Engineer: The site on this cytoplasmic protein from Bacteroidia mixes exposed strand backbone, greasy side chains and charges of both signs. How does a 69-residue minibinder cover the grease while satisfying the polar groups it takes away from water?

The target is: MNDLIPIKVECHSGYKADEYPTSFYWDKVRFDIKEIQDRWYQGDRNPDWPPANYFKVITTKNQHFLLKHDVKTDRWYLVVKGERLNLQV

The starting binder is: DVIEIIEKLMPGVELIRMRPSRNNPNELYAVFRRRDPNTGEIQYFLAMIDLRERTADIYQVDEEMARRI

A model of the two together, with the target as the first chain:
């Protein structure tokens, strides 16, 4: 539940306000996004779960982050990454 | 099976959902659930599995995100 870190996100404003993130700040460090690898939308059909956009991004330093955009509040969050597991046999 | 390896490395997790990435054919998303034995709290995890590199990035997520993967 509390695995979200509030972040400040800069967006590119597309046609008809079709926005997507281009950079974000975490703990006063700026991260520039070079690629959005995946994006999905969570709709508003469940009143307990307000609409949100999720973005899987790669930074210019090849770091991977998962961002959540709470559409109703227009607030952005970093989804906290735990560990990377090695799945070698 | 990468799922069995994750279950061994993360004792107590149960796979509840899995789908391939829409934009990367070498990537799977898998959602796991675990009851914390100390608190009884239900934890949800999203595993972003890279089948080529044989790695998984683990994110602890809430139920909302877990059900929408």
């Amino acid at each position: 539940m509390n695995d979200l870190i509030p972040i400040k996100v800069e967006c590119h404003s597309g046609y008809k306000a079709d926005e997507y993130p281009t950079s974000f700040y975490w703990d006063k460090v700026r991260f520039d996004i070079k690629e959005i690898q995946d994006r999905w939308y969570q709709g508003d059909r469940n009143p307990d779960w307000p609409p949100a956009n999720y973005f899987k991004v790669i930074t210019t330093k090849n770091q991977h982050f998962l961002l959540k955009h709470d559409v109703k509040t227009d607030r952005w969050y970093l989804v906290v990454k735990g560990e990377r597991l090695n799945l070698q046999v | 099976d990468v799922i069995e390896i994750i279950e061994k490395l993360m004792p107590g997790v149960e796979l509840i959902r899995m789908r391939p990435s829409r934009n990367n054919p070498n990537e799977l998303y898998a959602v796991f659930r675990r009851r914390d034995p100390n608190t009884g709290e239900i934890q949800y995890f999203l595993a972003m599995i890279d089948l080529r590199e044989r790695t998984a990035d683990i994110y602890q997520v809430d139920e909302e995100m877990a059900r929408r993967i």

Analyst: Initially, the binder's fourth strand pairs with the target's backbone from G82 to L87. Its first helix covers the target's L85 and L87, and its second lies by the target's W40 and W49. All structures and binding effects here come from computational prediction, with no laboratory testing. Each variant is compared with the reference, the best design so far.

Engineer: I49K changes a third-strand binder residue that only grazes the target's L87. How does it stack up against the starting design?

Analyst: Far behind in predicted binding. The complex has no reliable modelled arrangement, so contacts can't explain it. Possibly isoleucine supports the binder's core, where a charge would be costly.

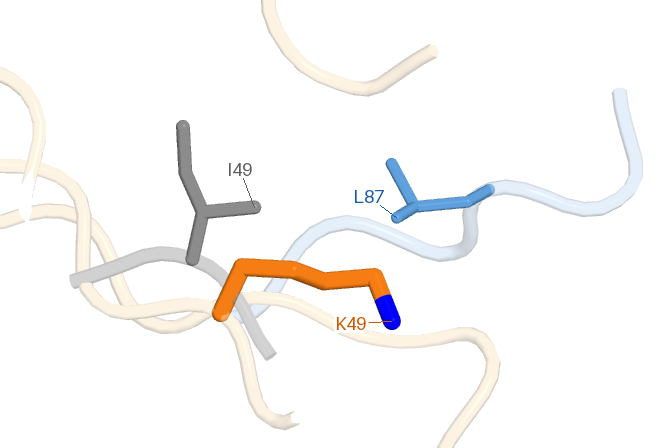
I49K near target L87, with the old side chain gray, the new one orange and target residues blue. Throughout, dashed lines are the polar contacts of just the one model drawn; the text counts only contacts that most of the models share.

Engineer: Take I6M/E27A/D57S. The binder's I6 rests against target L85 and L87, E27 forms a salt bridge with target K56, and D57 does so with target K81 and R84. How would you characterise binding?

Analyst: Impaired, in the prediction. M6 and S57 only brush the target, and A27 has no lasting contact. Losing charge pairs and hydrophobic cover could both matter, but their effects aren't separable.

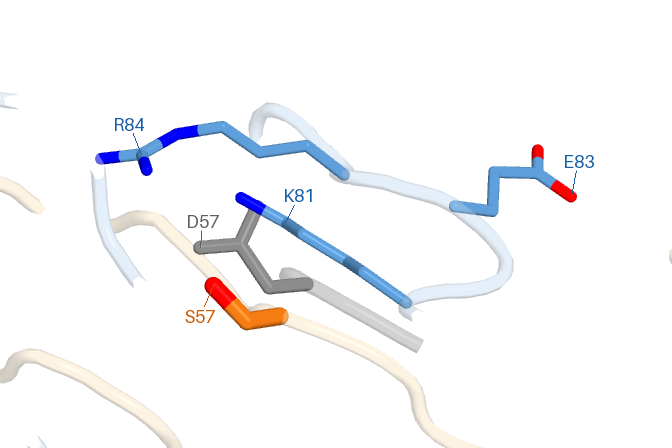
D57S beside target K81, E83 and R84.

Engineer: In the binder's fourth strand, R54 hydrogen-bonds to the backbone of target L87 and lies against L87 and Q88. What is expected of R54I?

Analyst: Probably unchanged binding, so the reference stays. Isoleucine loses the side-chain hydrogen bond but keeps the backbone pairing and packing, suggesting arginine's charged tip is dispensable.

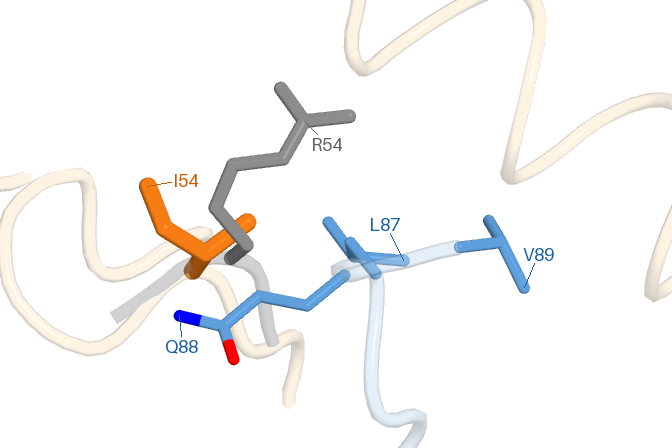
R54I beside target L87, Q88 and V89.

Engineer: R68, in the binder's second helix, leans on target Q42. Does R68S make the association less stable?

Analyst: No, it is predicted to become more stable, and this becomes the reference. S68 keeps the Q42 contact and hydrogen-bonds to target W40, while the binder's R22 and N23 gain bonds to the target's backbone. A small hydroxyl side chain may let the binder settle closer.

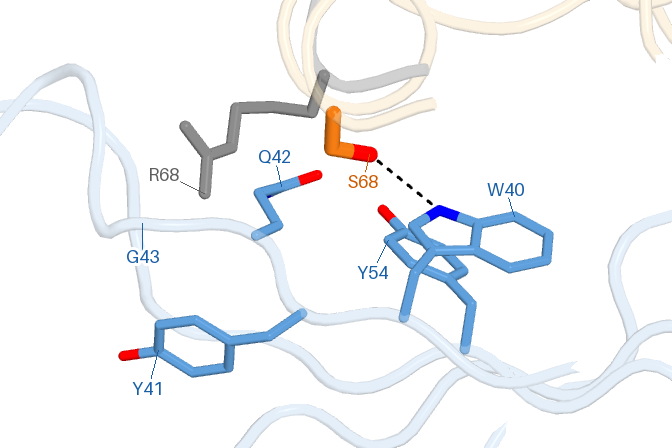
R68S among target W40, Y41, Q42, G43 and Y54.

Engineer: Next is M48Y/V61D. The binder's third-strand M48 sits against target K56 and L66, while its loop residue V61 skims target N2. Where does that stand against the reference?

Analyst: Far behind, by prediction. Y48 exchanges L66 for target Q37, and D61 still only skims N2. Lost hydrophobic contact may contribute, though this pair alone can't apportion blame.

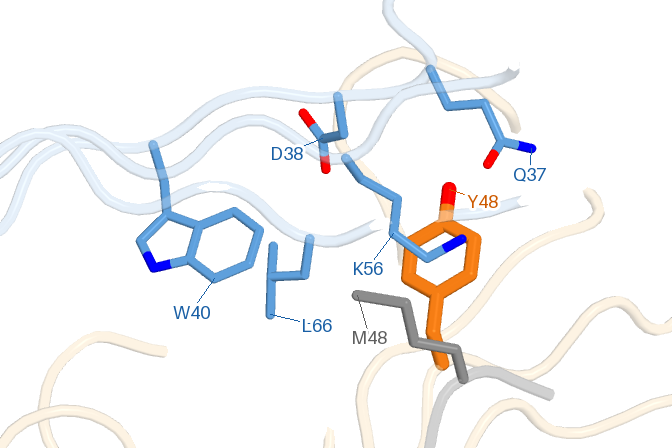
M48Y among target Q37, D38, W40, K56 and L66.

Engineer: R19Q/D57L replaces the binder's first-strand R19, salt-bridged to target D38, and D57, paired with target K81 and R84. How does binding fare?

Analyst: It is modelled as impaired. Q19 finds no regular partner, and L57 rests against target H64 and R84. Neutral side chains presumably leave the target's charges less well compensated, though either mutation could be responsible.

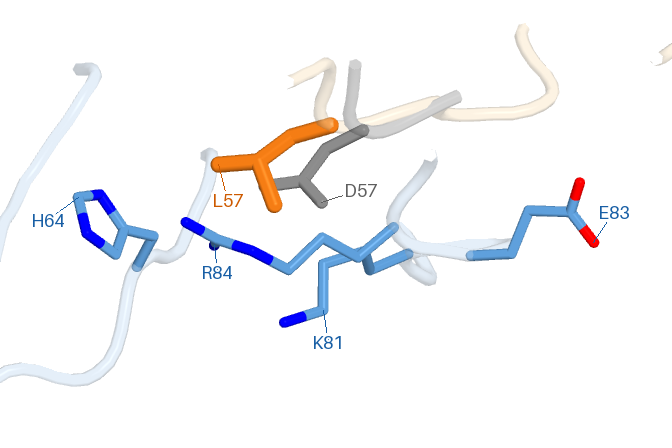
D57L beside target H64, K81, E83 and R84.

Engineer: What is expected of M48Y alone, at that contact with target K56 and L66?

Analyst: Probably diminished binding. Tyrosine again reaches Q37 and leaves L66, so flexible methionine seems to fit better than a rigid ring. The predicted loss is smaller than with V61D included, implying that aspartate added its own penalty.

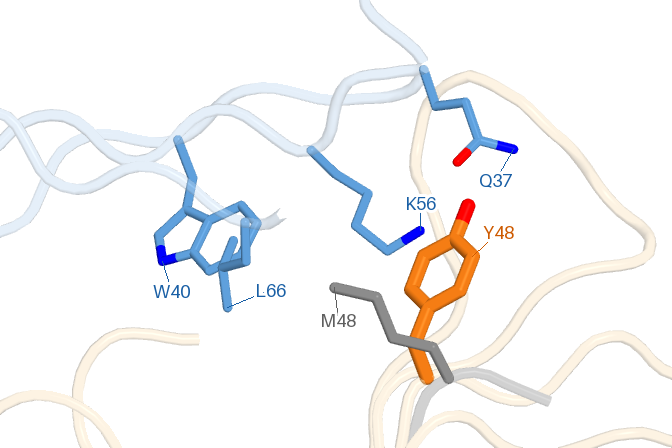
M48Y beside target Q37, W40, K56 and L66.

Engineer: V2L/I6V alters first-helix binder residues that both touch target L87. Is the association destabilised?

Analyst: No, the computed association is more stable, and both mutations join R68S in the reference. Both residues still touch L87, and the binder's S21 gains a bond to the backbone of target Q37. Enlarging one side chain while trimming the other may improve the fit, but neither earns separate credit.

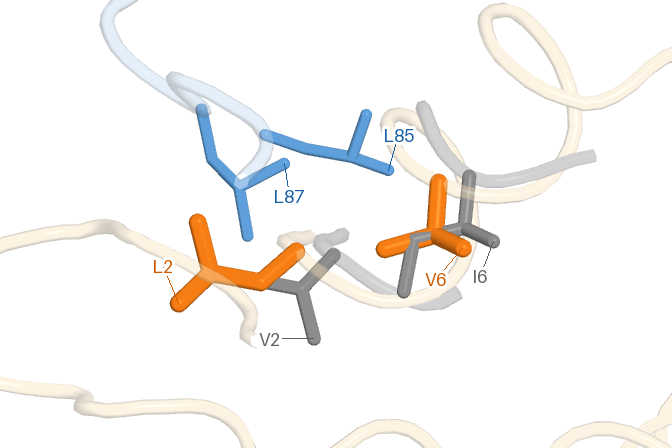
V2L and I6V beside target L85 and L87.

Engineer: Consider R19F/V61I. The binder's R19 pairs with target D38, and V61 grazes target M1 and N2. How does it compare?

Analyst: Roughly level in predicted binding, and it isn't kept. F19 lies against target W40, while I61 remains peripheral. Aromatic packing may offset the lost salt bridge.

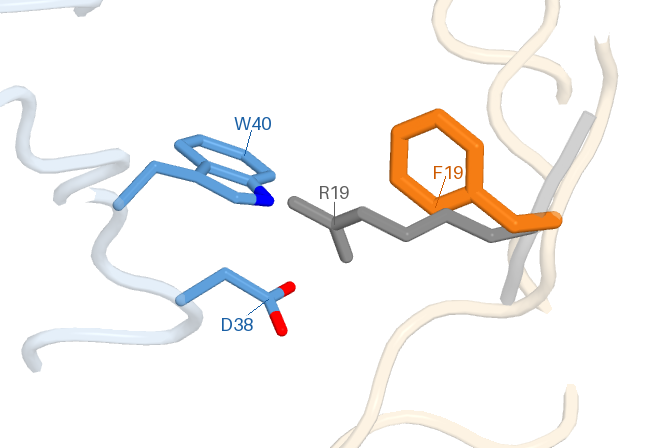
R19F beside target D38 and W40.

Engineer: The binder's second-strand Y29 hydrogen-bonds to target D38 and rests against D38 and W40. Characterise binding with Y29D.

Analyst: Predicted to be impaired. D29 gains a salt bridge to target K56, but gives up W40 and brings negative charge close to D38. Repulsion and lost packing likely outweigh the new pair.

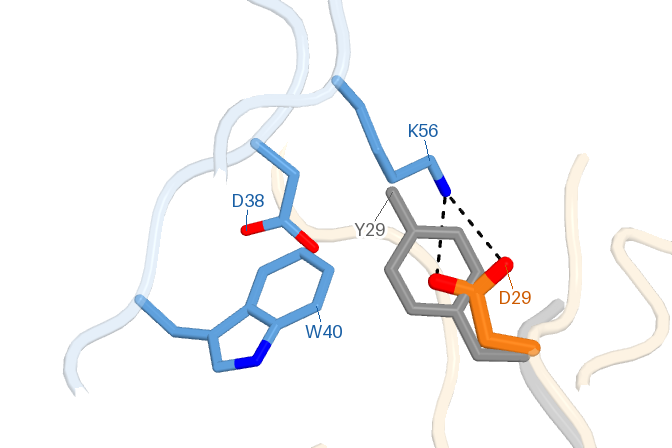
Y29D beside target D38, W40 and K56.

Engineer: N23, in a binder loop, bonds to the backbone of target I36 and Q37, using its own backbone as well for Q37. What should we expect from N23T?

Analyst: Probably weaker binding. T23 still bonds to Q37, but loses the I36 bond and the backbone pairing. Asparagine's longer amide side chain seems better suited to this exposed backbone.

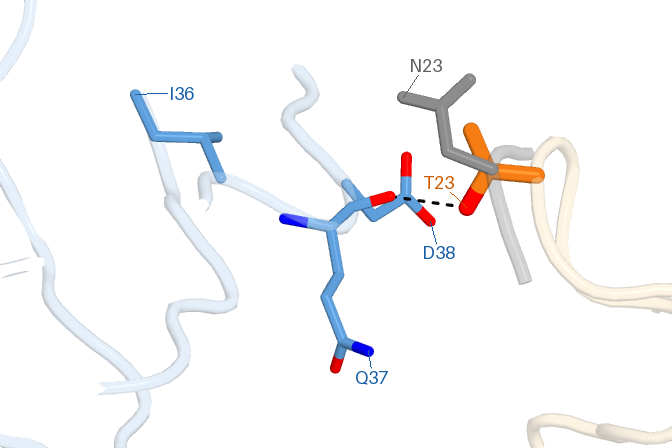
N23T beside target I36, Q37 and D38.

Engineer: In E27W/T55S, the binder's second-strand E27 starts out paired with target K56, and its fourth-strand T55 lies against target R84. Does stability fall?

Analyst: Yes, the modelled association is less stable. W27 contacts target Q37, and S55 hydrogen-bonds to R84. These may not repay the lost salt bridge, although the serine could also be a liability.

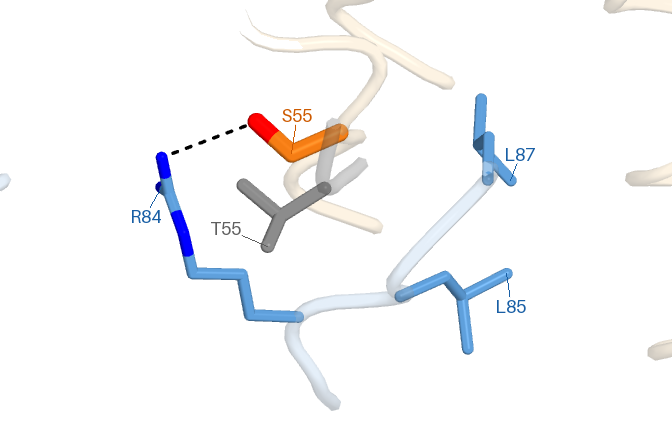
T55S beside target R84, L85 and L87.

Engineer: R54M revisits the binder arginine that bonds to target L87 and touches Q88. How does it stack up?

Analyst: About level in the predictions, so arginine stays. Like isoleucine, methionine preserves the backbone pairing and both packing contacts, which appear to be this position's real job.

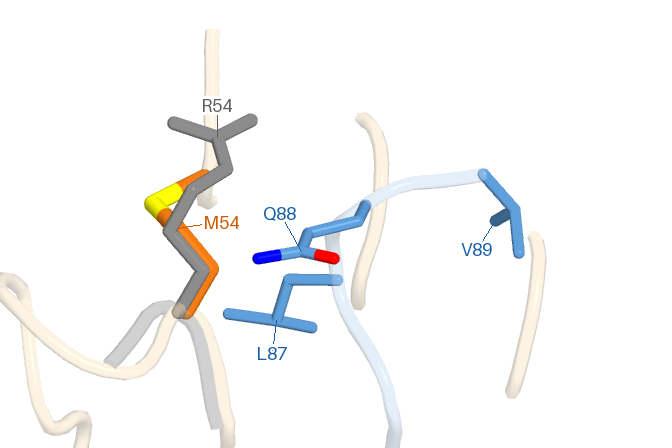
R54M beside target L87, Q88 and V89.

Engineer: Now Y29L/T55V/R67Y. The binder's Y29 contacts target D38 and W40, and T55 touches target R84. Its second-helix R67 touches target W49 and bonds through its backbone to target R45. What happens to binding?

Analyst: It is predicted to improve, and all three mutations enter the reference. L29 keeps W40 without the D38 bond, V55 keeps R84, and Y67 has no persistent target contact. Leucine may suit the tryptophan, and valine generally favors strands, but the contacts don't establish which mutation helps.

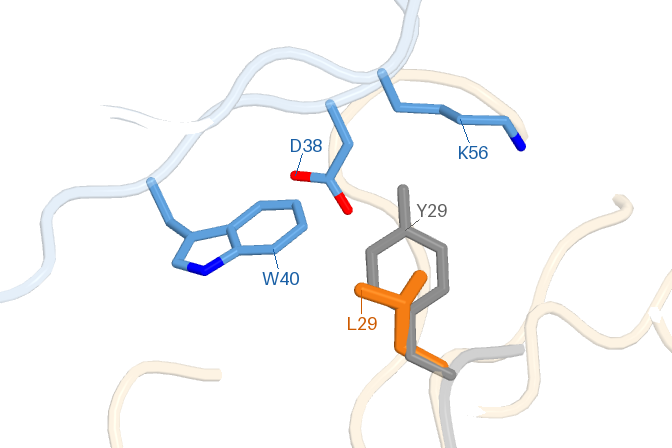
Y29L beside target D38, W40 and K56.

Engineer: The binder's L2 touches target L87, and its second-helix E63 touches target W49. What is the outlook for L2E/E63K?

Analyst: Probably unchanged binding, and neither is retained. E2 still reaches L87, while K63 only grazes W49. Both positions may be exposed enough to keep a charge in water.

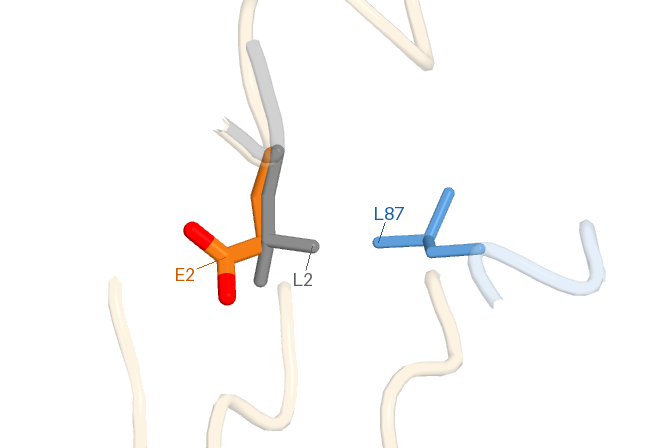
L2E beside target L87.

Engineer: E53P/V61A changes two binder loop residues. The backbone of E53 bonds to target Q88, and V61 brushes target N2. Is the complex less stable?

Analyst: Yes, it is predicted to be. P53 loses steady contact, while A61 still brushes N2. Proline lacks a backbone NH and restricts the turn, which could explain this, but alanine may contribute too.

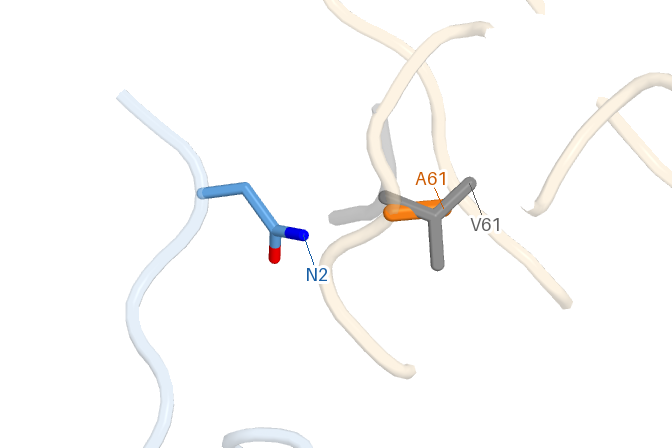
V61A near target N2.

Engineer: With R19M/D62T, the binder's R19 is the partner of target D38, and its loop residue D62 rests on target N2. Ahead of the reference or behind?

Analyst: Far behind in computed binding. M19 has no steady partner, T62 keeps N2, and the binder's E27 ends up near the like-charged D38. Unlike phenylalanine, methionine gains no W40 contact in exchange for the salt bridge. Aspartate 62 might also help cap the binder's second helix, so the cause remains uncertain.

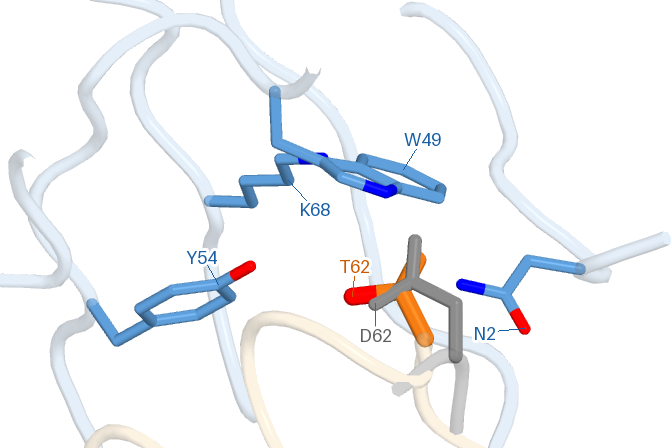
D62T near target N2, W49, Y54 and K68.

Engineer: Take N23D/S68E/I69F. The binder's N23 bonds to the backbone of target I36 and Q37, S68 bonds to target W40 and touches Q42, and the terminal I69 lies against W40. How would you describe the result?

Analyst: Severely impaired binding, as modelled. D23 loses the I36 bond, plausibly because a carboxylate cannot donate it. E68 gives up the W40 bond and spreads across target Q42, G43, D44, R45 and W49, while F69 stays on W40. The added contacts bring no net benefit, and no single culprit is isolated.

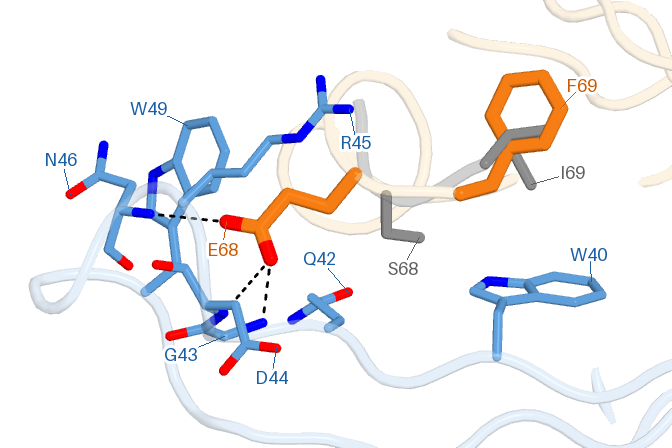
S68E and I69F beside target W40, Q42, G43, D44, R45, N46 and W49.

Engineer: The binder's fourth-strand A56 pairs with the backbone of target L85 and touches L87. What is expected of A56Y?

Analyst: Probably greatly diminished binding. Y56 keeps the pairing and contacts target L85, N86 and L87, but the binder's L2, I5 and V6 all lose L87. The ring seems to crowd out the first helix.

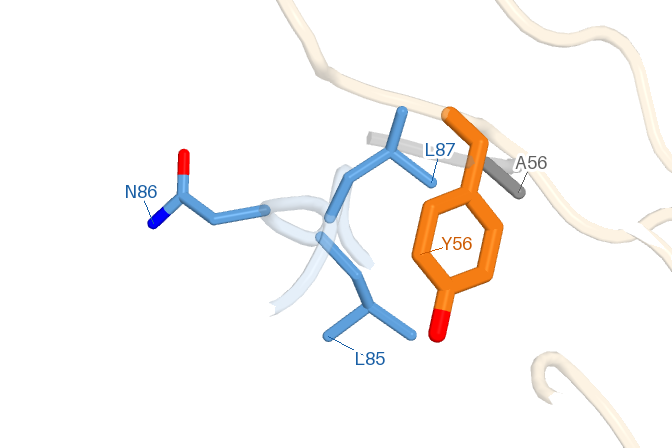
A56Y beside target L85, N86 and L87.

Engineer: Which design comes out best overall?

Analyst: The one carrying V2L/I6V/Y29L/T55V/R67Y/R68S. Its modelled interface is confident, and its predicted binding is far better than the starting design's.

Its sequence is: DLIEIVEKLMPGVELIRMRPSRNNPNELLAVFRRRDPNTGEIQYFLAMIDLRERVADIYQVDEEMAYSI

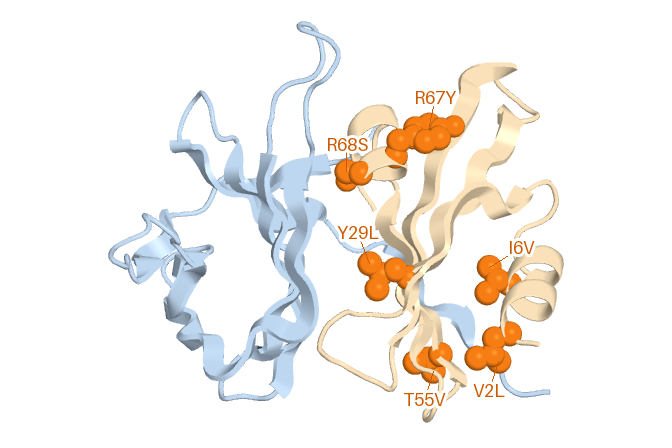
The final complex, with the target pale blue, the binder pale orange and side chains that differ from the start as orange spheres.

Engineer: So what does this target want from a binder?

Analyst: The predictions favor backbone pairing from binder positions 54, 56 and 58 to the target's G82 to L87 stretch. Position 54 tolerates different side chains, but a small residue at 56 seems to leave room for aliphatic residues at 2, 5, 6, 9 and 10 to cover target L87 and L85.

Around target W40, the favored design has leucine at binder position 29 and a small hydrogen-bonding serine at 68. Flexible methionine at 48 suits target L66, and asparagine at 23 suits the backbone of target I36 and Q37. The predictions also lean toward keeping binder E27 opposite target K56 and binder D57 opposite target K81 and R84, though those were only changed in combinations. Binder position 19 appears to need either a salt bridge to target D38 or aromatic contact with W40.

They disfavor tyrosine at binder positions 48 and 56, lysine at 49, and an acid at 29, next to the target's D38.